User: The target is a MarR family DNA-binding transcriptional regulator from Bacillales.

Target sequence: MRTPRGSRIARNQRLQEGAKPMAKERLPKPIYEQLAYFRYQIRKFIRFSEEAARSKGLTPQYHQLMLSIMGFPGREHATPKELAERLQITPNSCIELIQRCEELDLVQRFPNPNDRRSIFIRLTDAAKEILEELSEIHMEELKRAGLLEFKDYSHLDSNEA

Starting minibinder sequence: SEDEELLGDLFGDILKLAMFIAAAGQRVAATGSPEDIEELRRLKREFRRLIRIFRRVWRRRRQ

Expert: Every structure and effect on binding described here comes from computation, not experiment.

User: The first variant has E4A and R61W. Binder Glu4, in helix 1, rests on target Pro30, and binder Arg61, in helix 2, on target Pro28. Do these mutations disrupt association?

Expert: No, predicted association is essentially unaffected, and the parent sequence stays. Ala4 keeps its proline contact, Trp61 touches target Ala23 and Pro28, and binder Leu7 also reaches Pro28, without evident benefit.

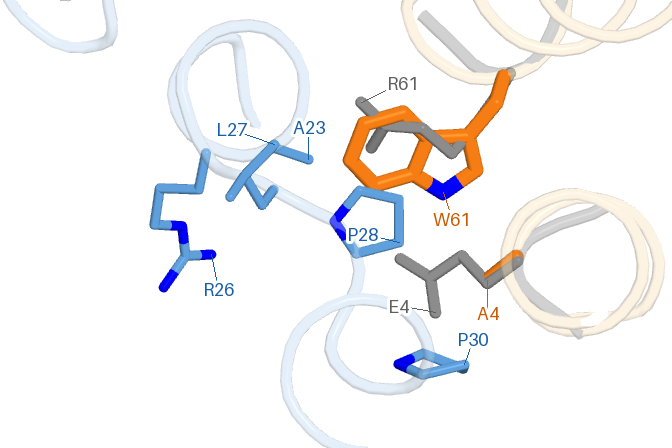
R61W and E4A near target Ala23, Pro28 and Pro30, with the old binder overlaid on the new pose, old side chains gray, new ones orange and target residues blue. Throughout, dashed lines are the polar contacts of just the one model drawn; the text goes by what most predictions agree on, which may be fewer bonds.

User: Binder Gly8 grazes target Pro30 and Gln34, while binder Leu17 lies against target Phe150. Do G8S and L17V compromise recognition?

Expert: Yes, predicted recognition is compromised, so both are dropped. This variant cannot be placed reliably on the target, leaving no contacts to explain the result.

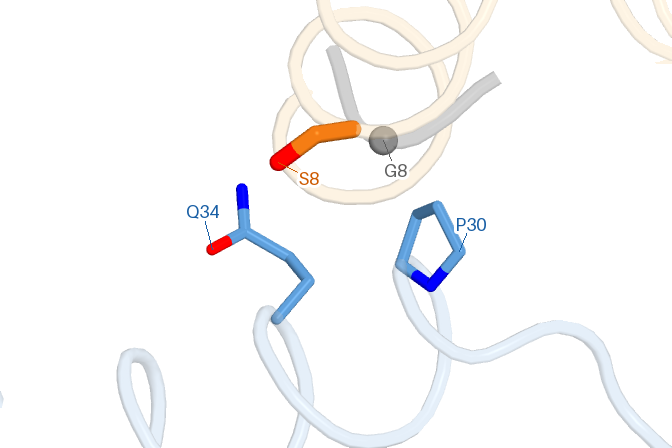
G8S beside target Pro30 and Gln34.

User: Binder Phe11 contacts target Ile31, Gln34 and Leu35, and binder Leu15 contacts target Phe38. Do F11T and L15Q, with R61W again, give better affinity than the parent sequence has?

Expert: Yes, predicted affinity is better, and all three carry forward. Thr11 keeps target Gln34 and Leu35, while binder Leu7 picks up Ile31. Gln15 hydrogen-bonds to the target's Gln34 backbone and lies against Leu35 and Phe38. Trp61 touches target Lys24 and Pro28, and binder Phe20 gains target Leu148. Glutamine may suit this spot by adding a polar bond while preserving packing, though its share is not isolated.

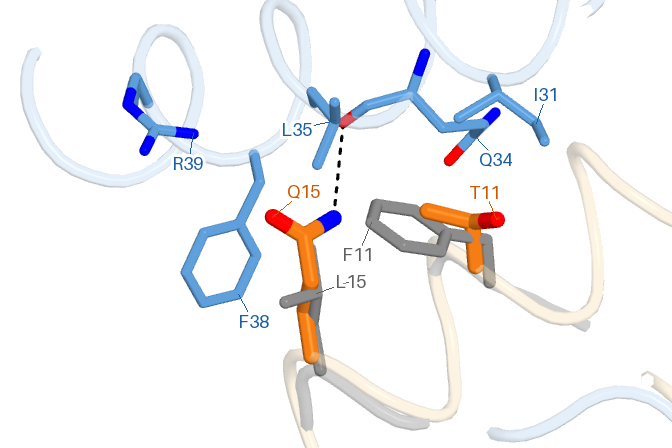
F11T and L15Q with target Ile31, Gln34, Leu35 and Phe38.

User: What's the binding verdict on E4Q, R49A and I53M? Glu4 touches target Pro28 and Pro30, Arg49 forms a salt bridge with target Asp157, and Ile53 meets target Leu156.

Expert: Unfavorable: weaker predicted binding, so the parent sequence stands. Gln4 keeps both prolines and Met53 spreads over target Tyr153, Leu156 and Asp157, but Ala49 has no lasting contact. Losing the charge pair probably outweighs the added packing.

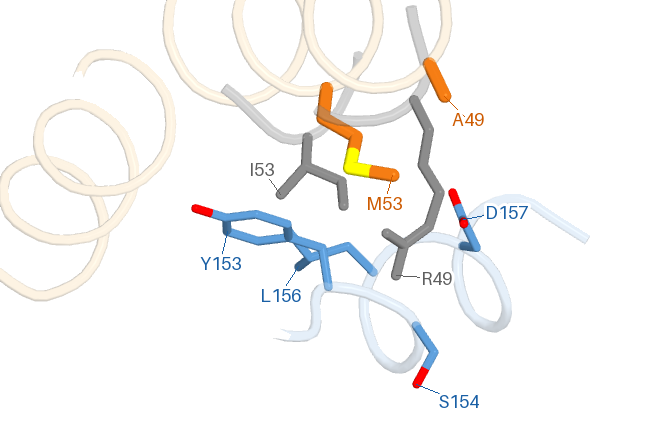
I53M and R49A near target Tyr153, Leu156 and Asp157.

User: Binder Lys16 hydrogen-bonds to the target backbone at Gly146 and Glu149 and lies along Leu147 and Phe150. Binder Trp61 covers target Lys24 and Pro28. In which direction do K16R and W61Y push binding?

Expert: Downward, in the prediction, and neither is kept. Arg16 retains only the bond to target Glu149, and Tyr61 only target Pro28. Lysine's compact charged tip may fit this target loop better than arginine's broad one.

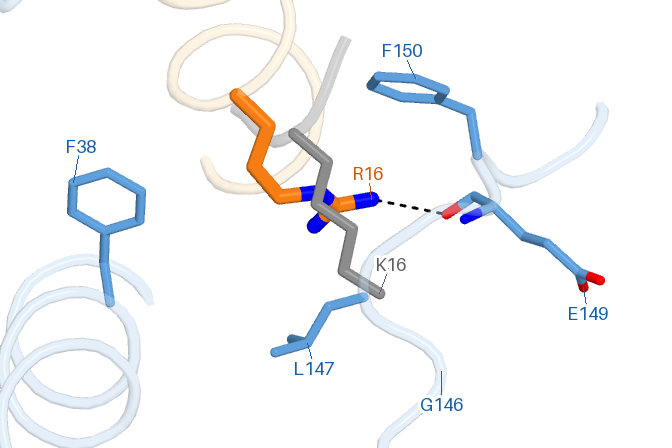
K16R beside target Gly146, Leu147, Glu149 and Phe150.

User: Suppose K16R comes with M19F instead, where Met19 leans on target Phe38. Does that disrupt association?

Expert: Yes, modelled association is disrupted, and the variant is set aside. Phe19 keeps target Phe38. Arg16 touches target Phe38 and Phe150 and bonds to the backbone of Leu147 and Glu149, while binder Gln15 loses its backbone bond. Both arginine variants lack the bond to target Gly146, which suggests a preference for lysine, although neither tests K16R alone.

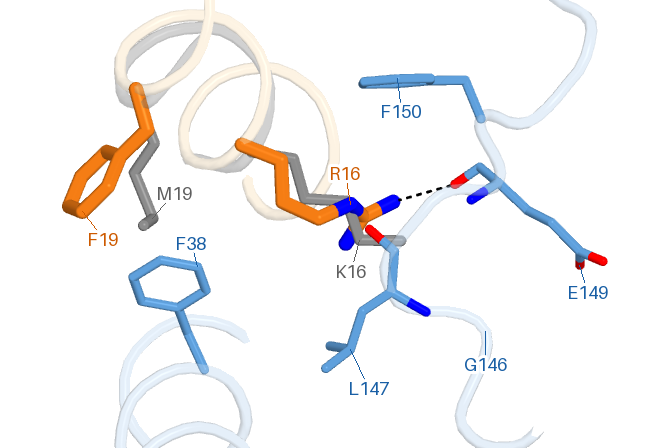
K16R and M19F with target Phe38, Leu147, Glu149 and Phe150.

User: Binder Gly12 only brushes target Gln34, and binder Ile53 sits on target Leu156. Do G12H and I53K compromise recognition?

Expert: Yes, recognition is predicted to suffer, so neither stays. His12 hydrogen-bonds to target Gln34 and Gln41 and touches Tyr37. Lys53 forms a salt bridge with target Asp157, but binder Arg49 loses its own, so the lysine may merely displace an existing partner.

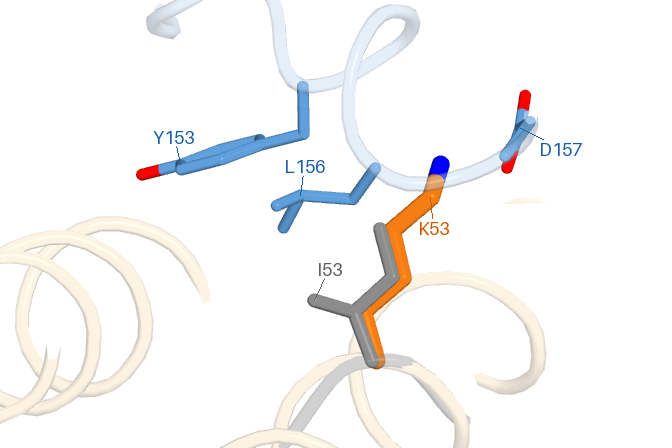
I53K near target Tyr153, Leu156 and Asp157.

User: Do G8A, Q15Y and R52V improve on the parent sequence's affinity? Gly8 skims target Pro30, Ile31 and Gln34, Gln15 bonds to the target's Gln34 backbone, and Arg52 has no stable contact.

Expert: No, predicted affinity is far poorer, and all are discarded. Tyr15 touches only target Phe38, giving up the hydrogen bond and Leu35, which binder Thr11 also loses. Ala8 and Val52 gain no contacts. Extra bulk at binder position 15, or perhaps 8, may unsettle helix 1.

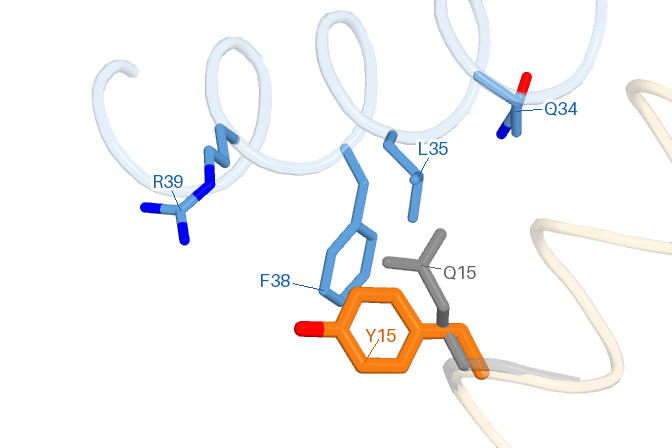
Q15Y with target Gln34, Leu35 and Phe38.

User: What's the verdict on G12A, I37Q and W61Y? Gly12 hardly reaches target Gln34, Ile37 has no steady partner on the target, and Trp61 contacts target Lys24 and Pro28.

Expert: Indifferent: no real change in computed binding, so the parent sequence remains. Ala12 settles against target Gln34, Tyr61 loses target Lys24, and Gln37 stays unengaged. A small gain and a small loss may cancel.

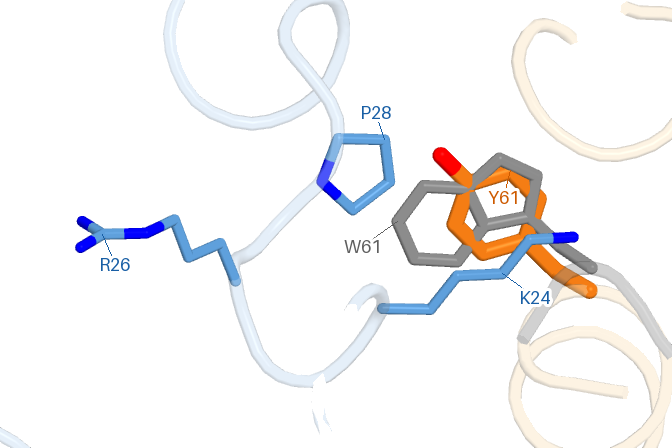
W61Y beside target Lys24, Arg26 and Pro28.

User: Which way do E5I, L10K and D13E push binding? Glu5 grazes target Pro30, and Leu10 rests on target Tyr153. Asp13 lies against target Phe150 and Tyr153, hydrogen-bonding to that tyrosine and the Lys151 backbone.

Expert: Sharply downward, by prediction, and none is retained. No dependable pose emerges, so any reason is tentative: lysine puts a charge at a hydrophobic contact, and glutamate may be too long to reproduce aspartate's bonds.

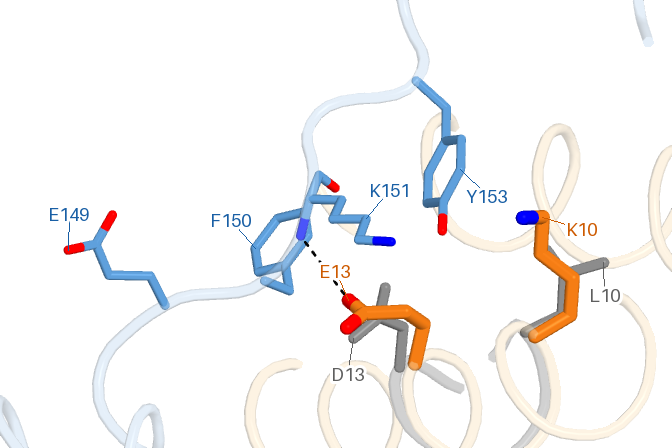
D13E and L10K with target Phe150, Lys151 and Tyr153.

User: Binder Leu10 meets target Tyr153, and binder Arg56 bonds to the target's Leu156 backbone. Do L10F and R56G disrupt association?

Expert: Yes, predicted association is severely disrupted, and the parent sequence holds. Phe10 touches target Tyr153 and Leu156, and binder Arg52 gains a salt bridge with target Asp157, but Gly56 loses the backbone bond. Glycine may also loosen helix 2, or the larger ring may fit poorly.

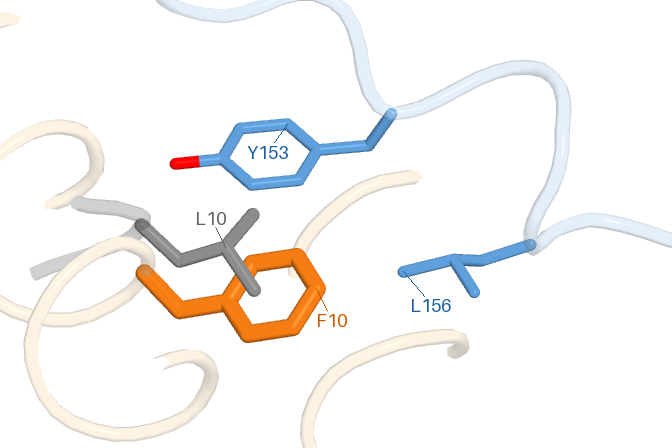
L10F beside target Tyr153 and Leu156.

User: Binder Gly12 has just its glancing contact with target Gln34, and binder Gln26 hydrogen-bonds to target Arg86. Do G12L and Q26E compromise recognition?

Expert: No, predicted recognition improves, and this becomes the parent sequence. Leu12 nestles against target Gln34, Tyr37 and Phe38, while Glu26 forms a salt bridge with target Arg86. Covering an aromatic patch and pairing opposite charges could both contribute.

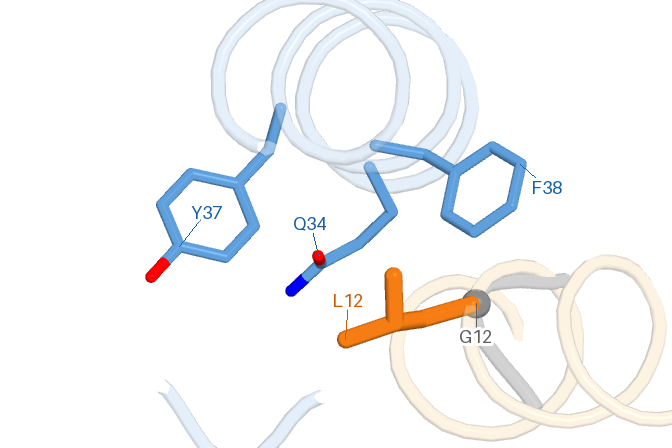
G12L with target Gln34, Tyr37 and Phe38.

User: Do E5S and R62Q give better affinity than this new parent sequence? Glu5 scarcely meets target Pro30, and Arg62 skims target Lys24.

Expert: No, expected affinity is about equal, and neither is adopted. Ser5 remains marginal and Gln62 touches target Ala23, consistent with both lying at the interface's edge.

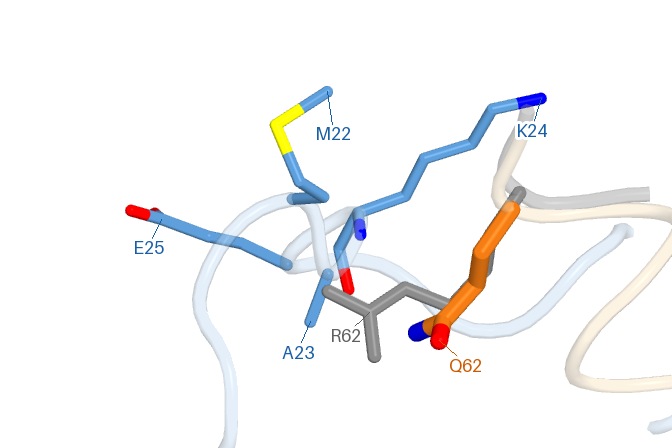
R62Q near target Ala23, Lys24 and Glu25.

User: What's the binding verdict on D9I, L12E and W61I? Asp9 has a salt bridge to target Lys151 and a backbone hydrogen bond to Tyr153. Leu12 covers the aromatic patch, and Trp61 engages target Lys24 and Pro28.

Expert: Unfavorable: much weaker predicted binding, so all are rejected. Ile9 keeps its packing but loses both polar links, Glu12 merely brushes target Gln34 and Gln41, and Ile61 keeps only target Pro28. The likely trouble is removing charge where it has a partner and adding it where a nonpolar group fits.

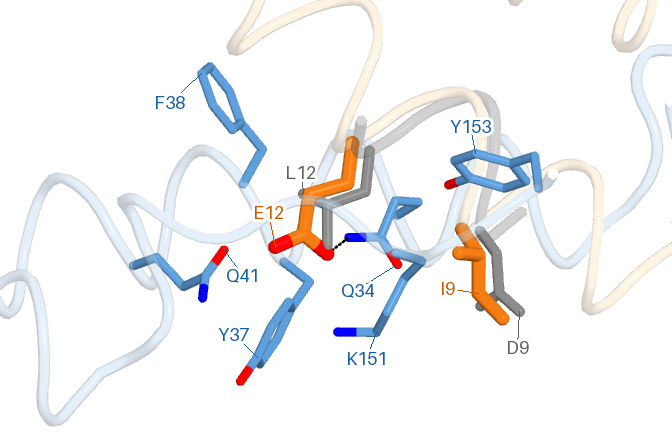
D9I and L12E with target Gln34, Tyr37, Phe38, Lys151 and Tyr153.

User: In which direction do L10I, Q15F and W61Y push binding? Leu10 touches target Tyr153, and Trp61 target Lys24 and Pro28. Gln15 now bonds to target Arg39 as well as the Gln34 backbone.

Expert: Downward, as modelled, leaving the parent sequence in place. Ile10 stays on target Tyr153, Tyr61 loses target Lys24, and binder Leu12 loses target Tyr37. Phe15 contacts target Leu35 and Phe38 without hydrogen bonds. As with tyrosine, a ring seems a poor substitute for glutamine's amide.

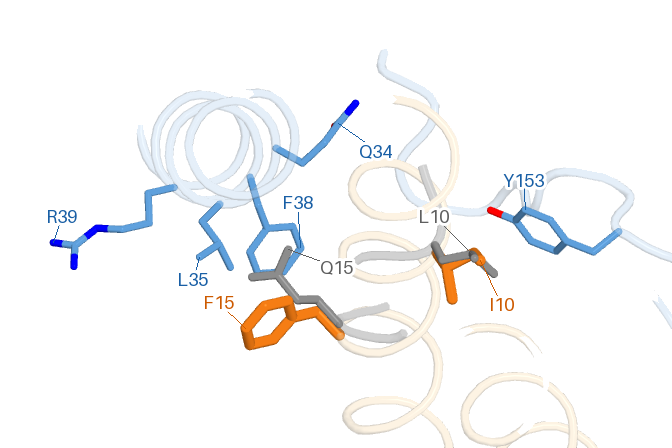
Q15F and L10I with target Gln34, Leu35, Phe38, Arg39 and Tyr153.

User: Binder Leu40 makes no lasting target contact, and binder Trp58 lies on target Leu27 and Pro28. Do L40H and W58L disrupt association?

Expert: No, predicted association is promoted, and both are kept. His40 stays unengaged, and Leu58 only grazes the tryptophan's former partners. However, binder Trp61 gains target Leu27, binder Arg62 gains target Glu25, and binder Leu6 regains target Tyr153. A smaller residue at 58 may let the end of helix 2 settle, though the mutated residues' own contacts don't explain the gain.

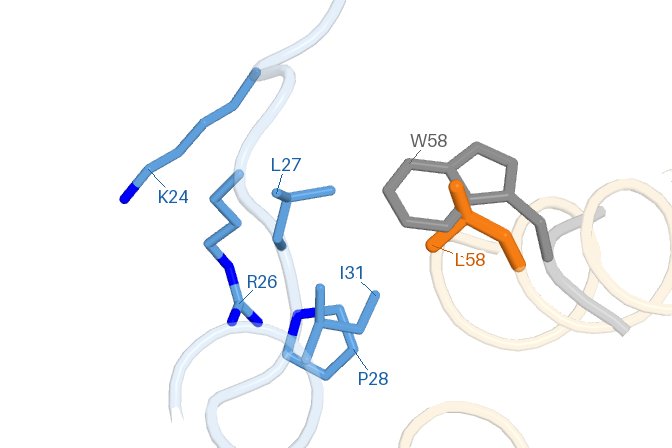
W58L near target Leu27, Pro28 and Ile31.

User: Which design is best overall?

Expert: That last variant, carrying F11T, G12L, L15Q, Q26E, L40H, W58L and R61W, is predicted to bind far better than the start.

Final sequence: SEDEELLGDLTLDIQKLAMFIAAAGERVAATGSPEDIEEHRRLKREFRRLIRIFRRVLRRWRQ

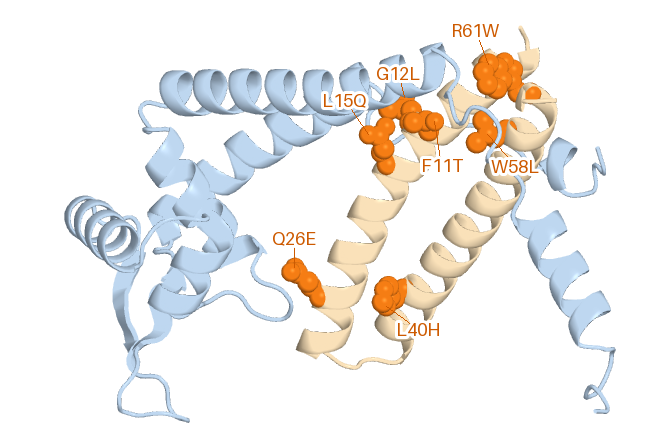
The final complex, with the target pale blue, the binder pale orange and side chains that differ from the start as orange spheres.

User: What does this target want from a binder?

Expert: Since the mutations come in groups, preferences at single positions are inferences. Against the target helix spanning Ile31 to Phe38, the predictions favor a modest side chain such as threonine at binder position 11, hydrophobic leucine at 12 and hydrogen-bonding glutamine at 15.

Along the target's Gly146 to Asp157 stretch, they favor keeping binder Asp9, Asp13, Lys16, Arg49 and Arg56 for salt bridges and hydrogen bonds, with Leu10, Leu17 and Ile53 supplying nonpolar packing. They also favor an acid at binder position 26 opposite target Arg86, and leucine at 58 with tryptophan at 61 beside target Leu27 and Pro28.

On the binder, the predictions argue against aromatic rings at 15, arginine at 16, charges at 10 or 12, and stripping the polar side chains from 9, 49 or 56, even when new contacts appear elsewhere.